The target, a GIY-YIG nuclease family protein from Rhodanobacteraceae: MDRARRKALIQAYKLAFPPMGIYAIRNLRSGRVLIEQSANTTGALNRQRTQLRLGLHRIRDLQRDWRELGEDAFAFEVLQAQEPRAEPTFDYTAEREALLQSWRERIPPGSKDSYL

The starting binder, an antibody Fv: VH: EVQLVESGPALVKPTQTLTLTCSFSGFSLSTSGVYVSWIRQPPGKALEWLALISVGSSSDYITYSSSLKTRLTISKDTSKSQVVLTMTNMDPVDTATYYCARGRGGVVVLNYALDLWGRGTLVTVSS VL: QPVLTQPPSASGTPGQRVTISCSGSSSDIGPDSVSWYQQVPGTAPKLLIYGATKRPSGVPDRFSGSKSATSASLAISGLQSEDEADYYCAAGDVLSPRRTVFGGGTKLTVL

This is the structural model for those sequences.
Amino acid sequence: MDRARRKALIQAYKLAFPPMGIYAIRNLRSGRVLIEQSANTTGALNRQRTQLRLGLHRIRDLQRDWRELGEDAFAFEVLQAQEPRAEPTFDYTAEREALLQSWRERIPPGSKDSYL
Amino acid sequence: EVQLVESGPALVKPTQTLTLTCSFSGFSLSTSGVYVSWIRQPPGKALEWLALISVGSSSDYITYSSSLKTRLTISKDTSKSQVVLTMTNMDPVDTATYYCARGRGGVVVLNYALDLWGRGTLVTVSS
Amino acid sequence: QPVLTQPPSASGTPGQRVTISCSGSSSDIGPDSVSWYQQVPGTAPKLLIYGATKRPSGVPDRFSGSKSATSASLAISGLQSEDEADYYCAAGDVLSPRRTVFGGGTKLTVL
């Protein structure tokens, strides 16, 4: 596959798909954060926001802080996006799990900076 | 045309409070993820980031340099398209060119960068 | 306080490729968030690279960024005399990604 065709395929991919990667829900008052992965980060963030608005979020500390501080105290972020590749067999799931592991080493579950 | 322009005194005496204004135009305040930062550069020396404030439609978000946070206050007046930096207890070592810059990253936070800078304003601190 | 380390100087001749490294002193500074700025003497800095590897519109493609697990690099290919400038890397903290930590700067001389 020549360079020009490869660039065109990558650009078409970027236009057609929401970012895959790592997303975050950040408490702007405390800095405490929930970090997760998704193949559809915009969809995942919308679902998280809906769960919080309905009072149905599974993470009790996050739901409590949401009730106490209000929605405006939180940021819903695509933290890191995976770059598309021309190779149709590239393992995006494996890359995304490795990225999530790296984030969890920096902000460990159970620590004061994590909602996990 | 997107622009940022710094204004303030060219000369400040030691112990005085410096007030700098960044006037900006040509970018939407309805778009979340837009920030204004202040950066300084002493003559012949490296860039040093000072503070930022959100200026878009996002919640108020303020962060300061940890080494200077007790001396800095940043605020905004969105009706005037202005950001104001106040720095207390000025000293001759604070002599520098002060820049304001727009920060954004679009959708992806790790793409955040200072994509537009003002021309800078030299502030000299001398008796 | 996080520190980004750059070489204080670099040099090359016209047409050569030059690289400038940027490494963090702690795990709080990740190479994935690095941005690069060019400052021609007497002027304001200009953004060259963001997100470690991405180039804003209007920046020539002879400027490129790369990253590894612990560092980032700026490469300038086809070196030109107008590339003589100071170059700064900057990065955010993983918990405060919009906090901007600058490196000490690299003075690039074109011989």

Binder residues are labelled heavy or light and numbered sequentially along each chain; all others belong to the target. The site centred on the strand from E77 to A81, where heavy V109 and L110 of CDR-H3 made backbone hydrogen bonds. CDR-H2 met L28 and D72, while the light chain reached R26, E77, Q80, E83, I107 and D113.

All structures and outcomes here were predicted by a model, not measured. Each mutant was compared with the reference, the best design up to that point.

## Mutant 1: light 32 and 98

When introduced together, D to N at light position 32 and R to P at light position 98 greatly impaired predicted binding. Light D32 had hydrogen-bonded to Q80, and light R98 had formed a salt bridge with E77. The mutant could not be placed reliably. Proline cannot keep that bridge and might distort the loop, but neither edit was tested alone.

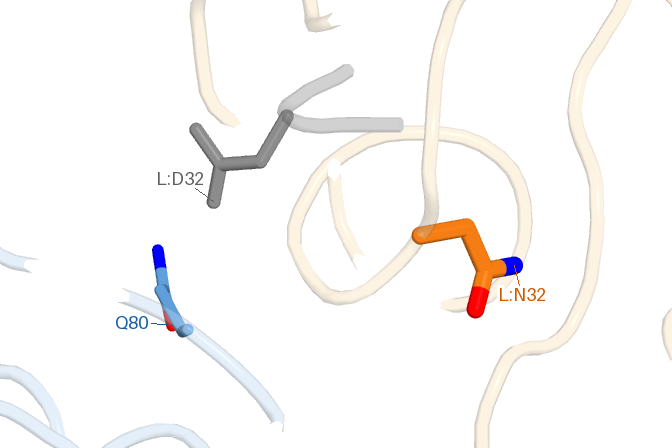
D to N at light position 32 beside Q80, overlaid on the reference pose, with the old side chain gray, the new orange and target residues blue. These views use one predicted model apiece and draw its polar contacts as dashes; the text follows the consensus of the predictions, so the two can differ.

## Mutant 2: heavy 59 and 108

The predicted effect of S to H at heavy position 59 with V to L at heavy position 108 was strongly unfavorable. The serine had hydrogen-bonded to the D72 backbone, and the valine had rested against Q80 and A81. Leucine may have crowded the strand, though no dependable complex emerged to show it.

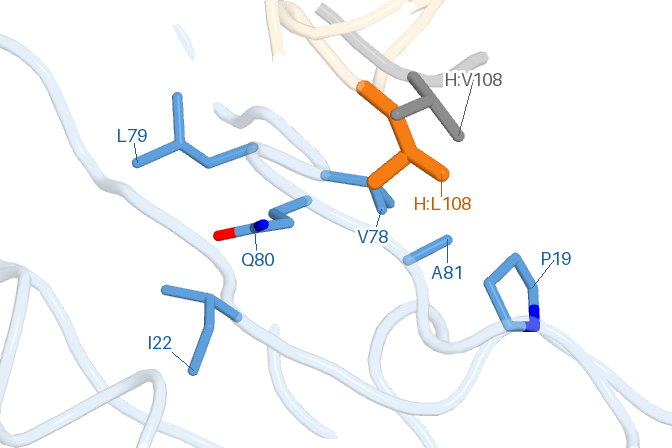
V to L at heavy position 108, overlaid on the reference pose near Q80 and A81.

## Mutant 3: heavy 61 and light 98

Relative to the reference, Y to D at heavy position 61 and R to N at light position 98 made a far poorer predicted binder. The edits removed a ring lying against L28 and the charge paired with E77. Either loss could have mattered, and the binding geometry became uncertain.

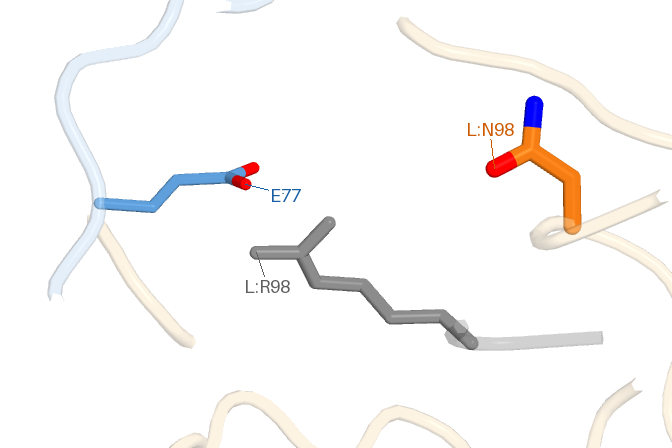
R to N at light position 98, overlaid on the reference pose beside E77.

## Mutant 4: heavy 61 and 107

Introducing Y to H at heavy position 61 and V to R at heavy position 107 improved predicted binding. Histidine kept a ring against L28. Arginine exchanged valine's contact with V78 for a hydrogen bond to T42, suggesting that a long polar side chain could reach new partners here. Their separate contributions were unknown, and both entered the reference.

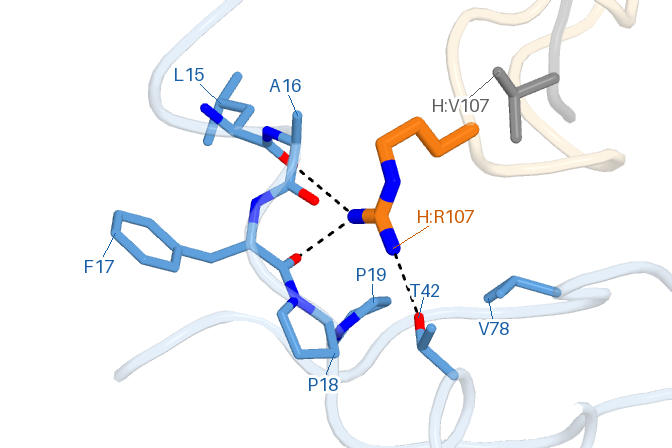
V to R at heavy position 107, with P19, T42 and V78.

## Mutant 5: heavy 61 and 110

H to Y at heavy position 61 with L to E at heavy position 110 was computed to be highly unfavorable for binding. The histidine had touched L28, and the leucine had nestled against L79, Q80 and W103. No reliable pose was found. Burying a charge in that largely nonpolar patch was a plausible cause, although the return to tyrosine may have contributed.

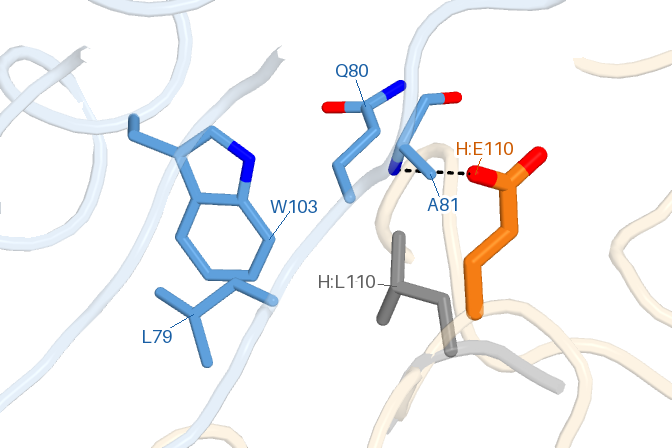
L to E at heavy position 110, with L79, Q80, A81 and W103.

## Mutant 6: heavy 107 and light 97

Compared with the reference, R to F at heavy position 107 and P to Q at light position 97 gave a much poorer predicted binder. Phenylalanine could not reproduce arginine's hydrogen bond to T42, and losing the proline beside R26 may have loosened CDR-L3. The mutant's placement was too uncertain to check either idea.

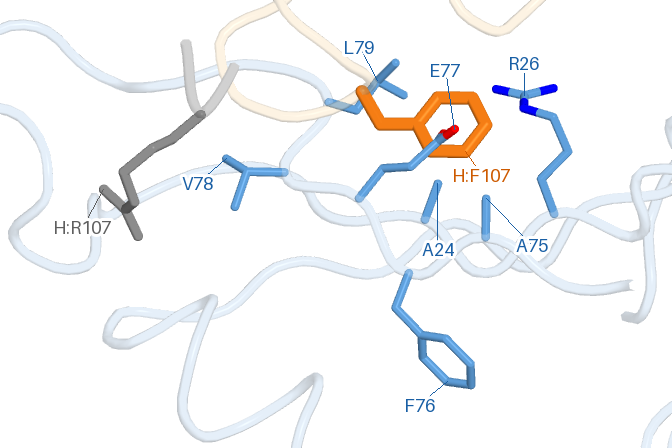
R to F at heavy position 107, overlaid on the reference pose, with R26, E77, V78 and L79.

## Mutant 7: heavy 59 and light 30

When introduced into the binder, S to Y at heavy position 59 and G to I at light position 30 improved modelled binding. The serine had only grazed D72 and F74, whereas tyrosine lay against L28, D72 and A73. The glycine had brushed R106, whereas isoleucine met W103. Both larger side chains plausibly filled unused space.

Elsewhere, heavy S58 gained a hydrogen bond to D72, heavy R107 settled against P19, and light L95 against I107. Both edits were carried forward.

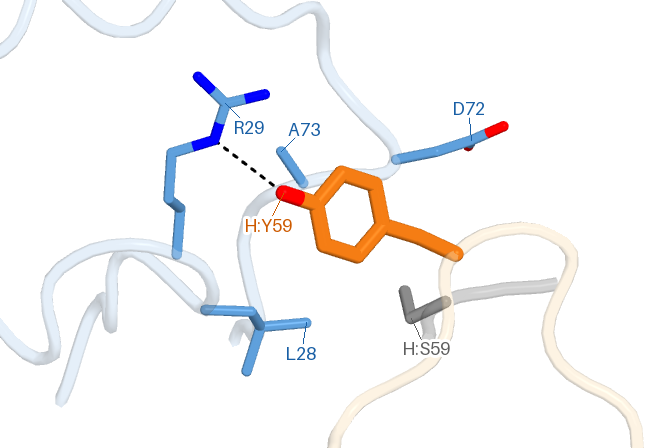
S to Y at heavy position 59 near L28, R29, D72 and A73, with the old binder overlaid on the new pose.

## Mutant 8: heavy 102

The predicted effect of R to K at heavy position 102 was about neutral. Neither side chain held a lasting contact with the target, and the positive charge was conserved. The reference kept arginine.

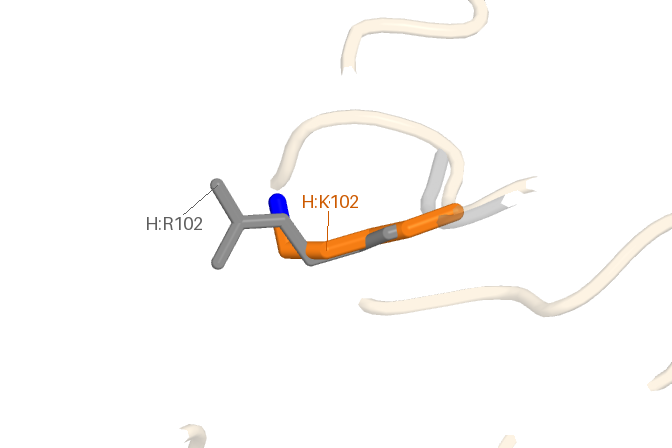
R to K at heavy position 102, with no target residue close enough to draw.

## Mutant 9: light 31

Relative to the reference, P to I at light position 31 made a better predicted binder. Proline had skimmed R106, and isoleucine made no persistent contact, so direct packing did not explain the gain. Light S27 now leaned on R106, while light L95 lost its backbone hydrogen bond to R26. Removing proline may have let CDR-L1 settle differently. This mutant became the reference.

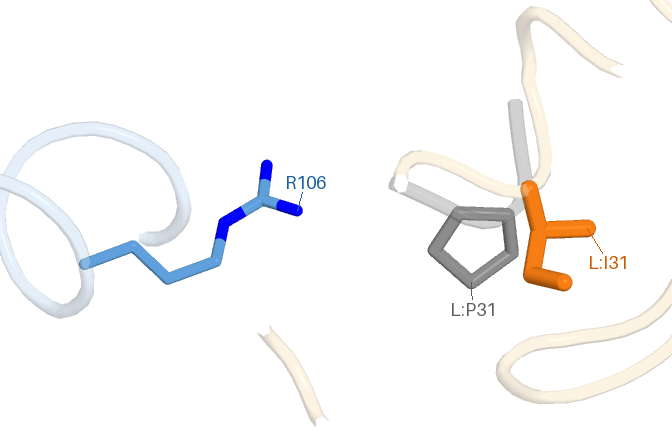
P to I at light position 31, with R106.

## Mutant 10: heavy 107 and light 95

Introducing R to I at heavy position 107 and L to V at light position 95 impaired predicted binding. Isoleucine still touched P19 but lost arginine's hydrogen bond, which by then went to the K14 backbone. The shorter valine gave up I107 and D113, although its backbone bonded to R26. Contacts of light S27 with R106 and light V94 with W103 also disappeared. Reduced reach at either position could have been responsible.

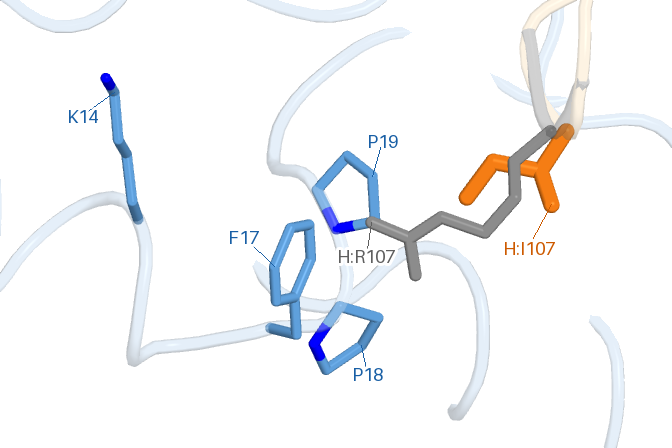
R to I at heavy position 107, with K14, F17, P18 and P19.

## Mutant 11: light 95

L to F at light position 95 was roughly neutral for computed binding. Phenylalanine lay against I107 and D113 as leucine had, suggesting room for a larger hydrophobic group but no reward for it. Leucine stayed.

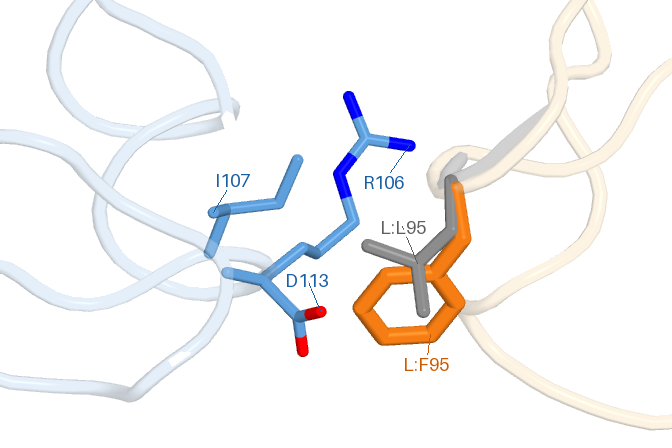
L to F at light position 95, with R106, I107 and D113.

## Mutant 12: light 95 and 97

Against the reference, L to K at light position 95 and P to E at light position 97 made a far poorer predicted binder. Leucine had contacted I107 and D113, and proline R26. Although the new charges looked complementary to D113 and R26, no trustworthy complex resulted. Nonpolar contact and loop shape probably mattered more than potential salt bridges.

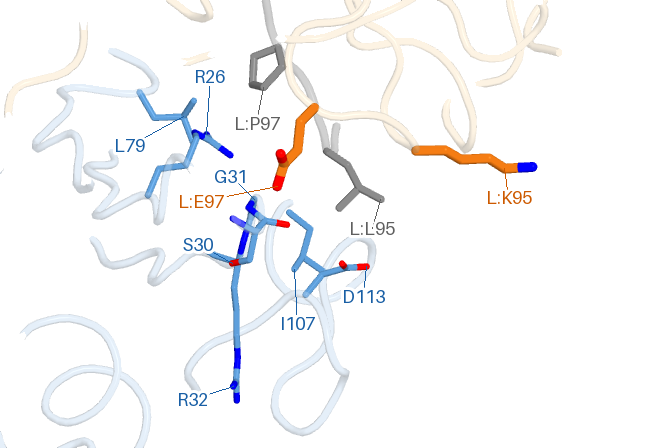
L to K at light position 95 and P to E at light position 97, overlaid on the reference pose near R26, I107 and D113.

## Mutant 13: heavy 58 and 110

Together, S to G at heavy position 58 and L to I at heavy position 110 severely impaired predicted binding. Glycine lost the hydrogen bond to D72. Isoleucine kept the backbone bond to L79 and touched Q80 and W103, but no longer packed against L79, perhaps because it branches closer to the backbone. Light S27 also left R106. New backbone bonding from light L95 to R26, and the separation of light R98 from that like charge, evidently did not compensate.

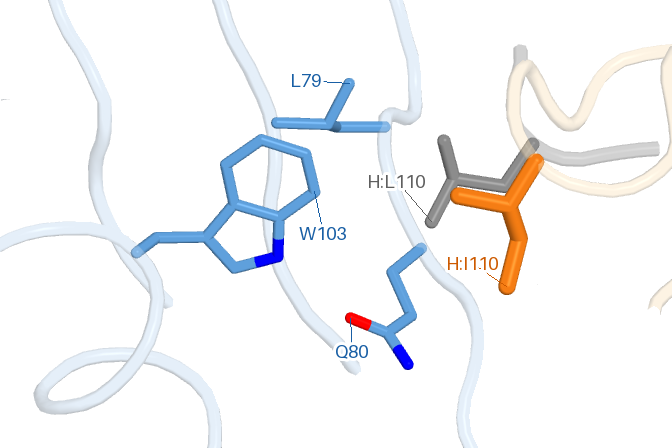
L to I at heavy position 110, with L79, Q80 and W103.

## Mutant 14: heavy 61 and 110

The modelled effect of H to Y at heavy position 61 with L to T at heavy position 110 was strongly unfavorable. Tyrosine preserved the L28 contact. Threonine kept the backbone pairing and added a hydrogen bond to the L79 backbone, but lost leucine's packing against L79, Q80 and W103. That loss seemed the likelier cause, despite heavy V108 gaining contact with V78, though the edits were not separated.

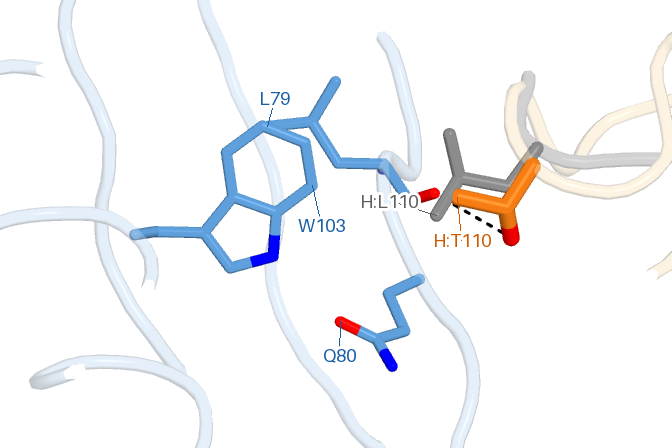
L to T at heavy position 110, with L79, Q80 and W103.

## Mutant 15: heavy 59

Relative to the reference, Y to D at heavy position 59 made a poorer predicted binder. Aspartate kept none of tyrosine's contacts with L28, D72 and A73, and heavy S58 lost its bond to D72. This single edit supported a role for the ring, although repulsion from D72 may also have hurt. Tyrosine stayed.

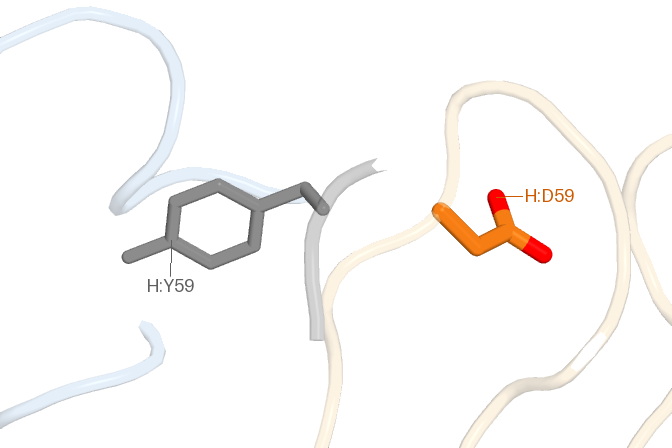
Y to D at heavy position 59, with the old binder overlaid on the new pose and no target residue close enough to draw.

## The resulting design

Mutant 9 was the best overall, with far better predicted binding than the start: VH: EVQLVESGPALVKPTQTLTLTCSFSGFSLSTSGVYVSWIRQPPGKALEWLALISVGSSYDHITYSSSLKTRLTISKDTSKSQVVLTMTNMDPVDTATYYCARGRGGRVVLNYALDLWGRGTLVTVSS VL: QPVLTQPPSASGTPGQRVTISCSGSSSDIIIDSVSWYQQVPGTAPKLLIYGATKRPSGVPDRFSGSKSATSASLAISGLQSEDEADYYCAAGDVLSPRRTVFGGGTKLTVL

It carried heavy Y59, H61 and R107, and light I30 and I31.

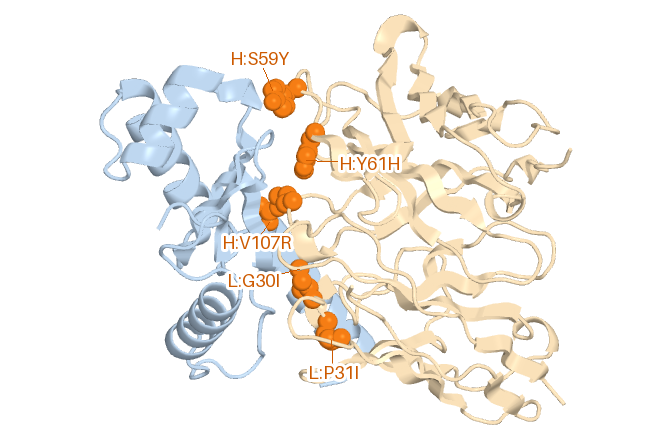
The final complex, with the target pale blue, the binder pale orange and side chains that differ from the start as orange spheres.

The predictions favored a CDR-H3 paired through its backbone with V78 and L79, with valines at heavy 108 and 109 and leucine at heavy 110 against L79, Q80 and W103. Every mutant replacing that leucine fared far worse, though each carried another edit.

Around this core, they favored an aromatic ring at heavy 59 and histidine at heavy 61 beside L28, a hydrogen-bonding serine at heavy 58, and a long hydrogen-bond donor at heavy 107. On the light chain, the preferred designs had a hydrophobic residue at 30 against W103, isoleucine over proline at 31, leucine or phenylalanine at 95, and proline at 97. They also retained light D32, K54 and R98 facing Q80, E83 and E77, respectively.

Much of this evidence came from paired edits, but the predictions consistently disfavored putting acidic side chains in place of packing residues, shortening those that reached nonpolar patches, and giving up the salt bridge to E77.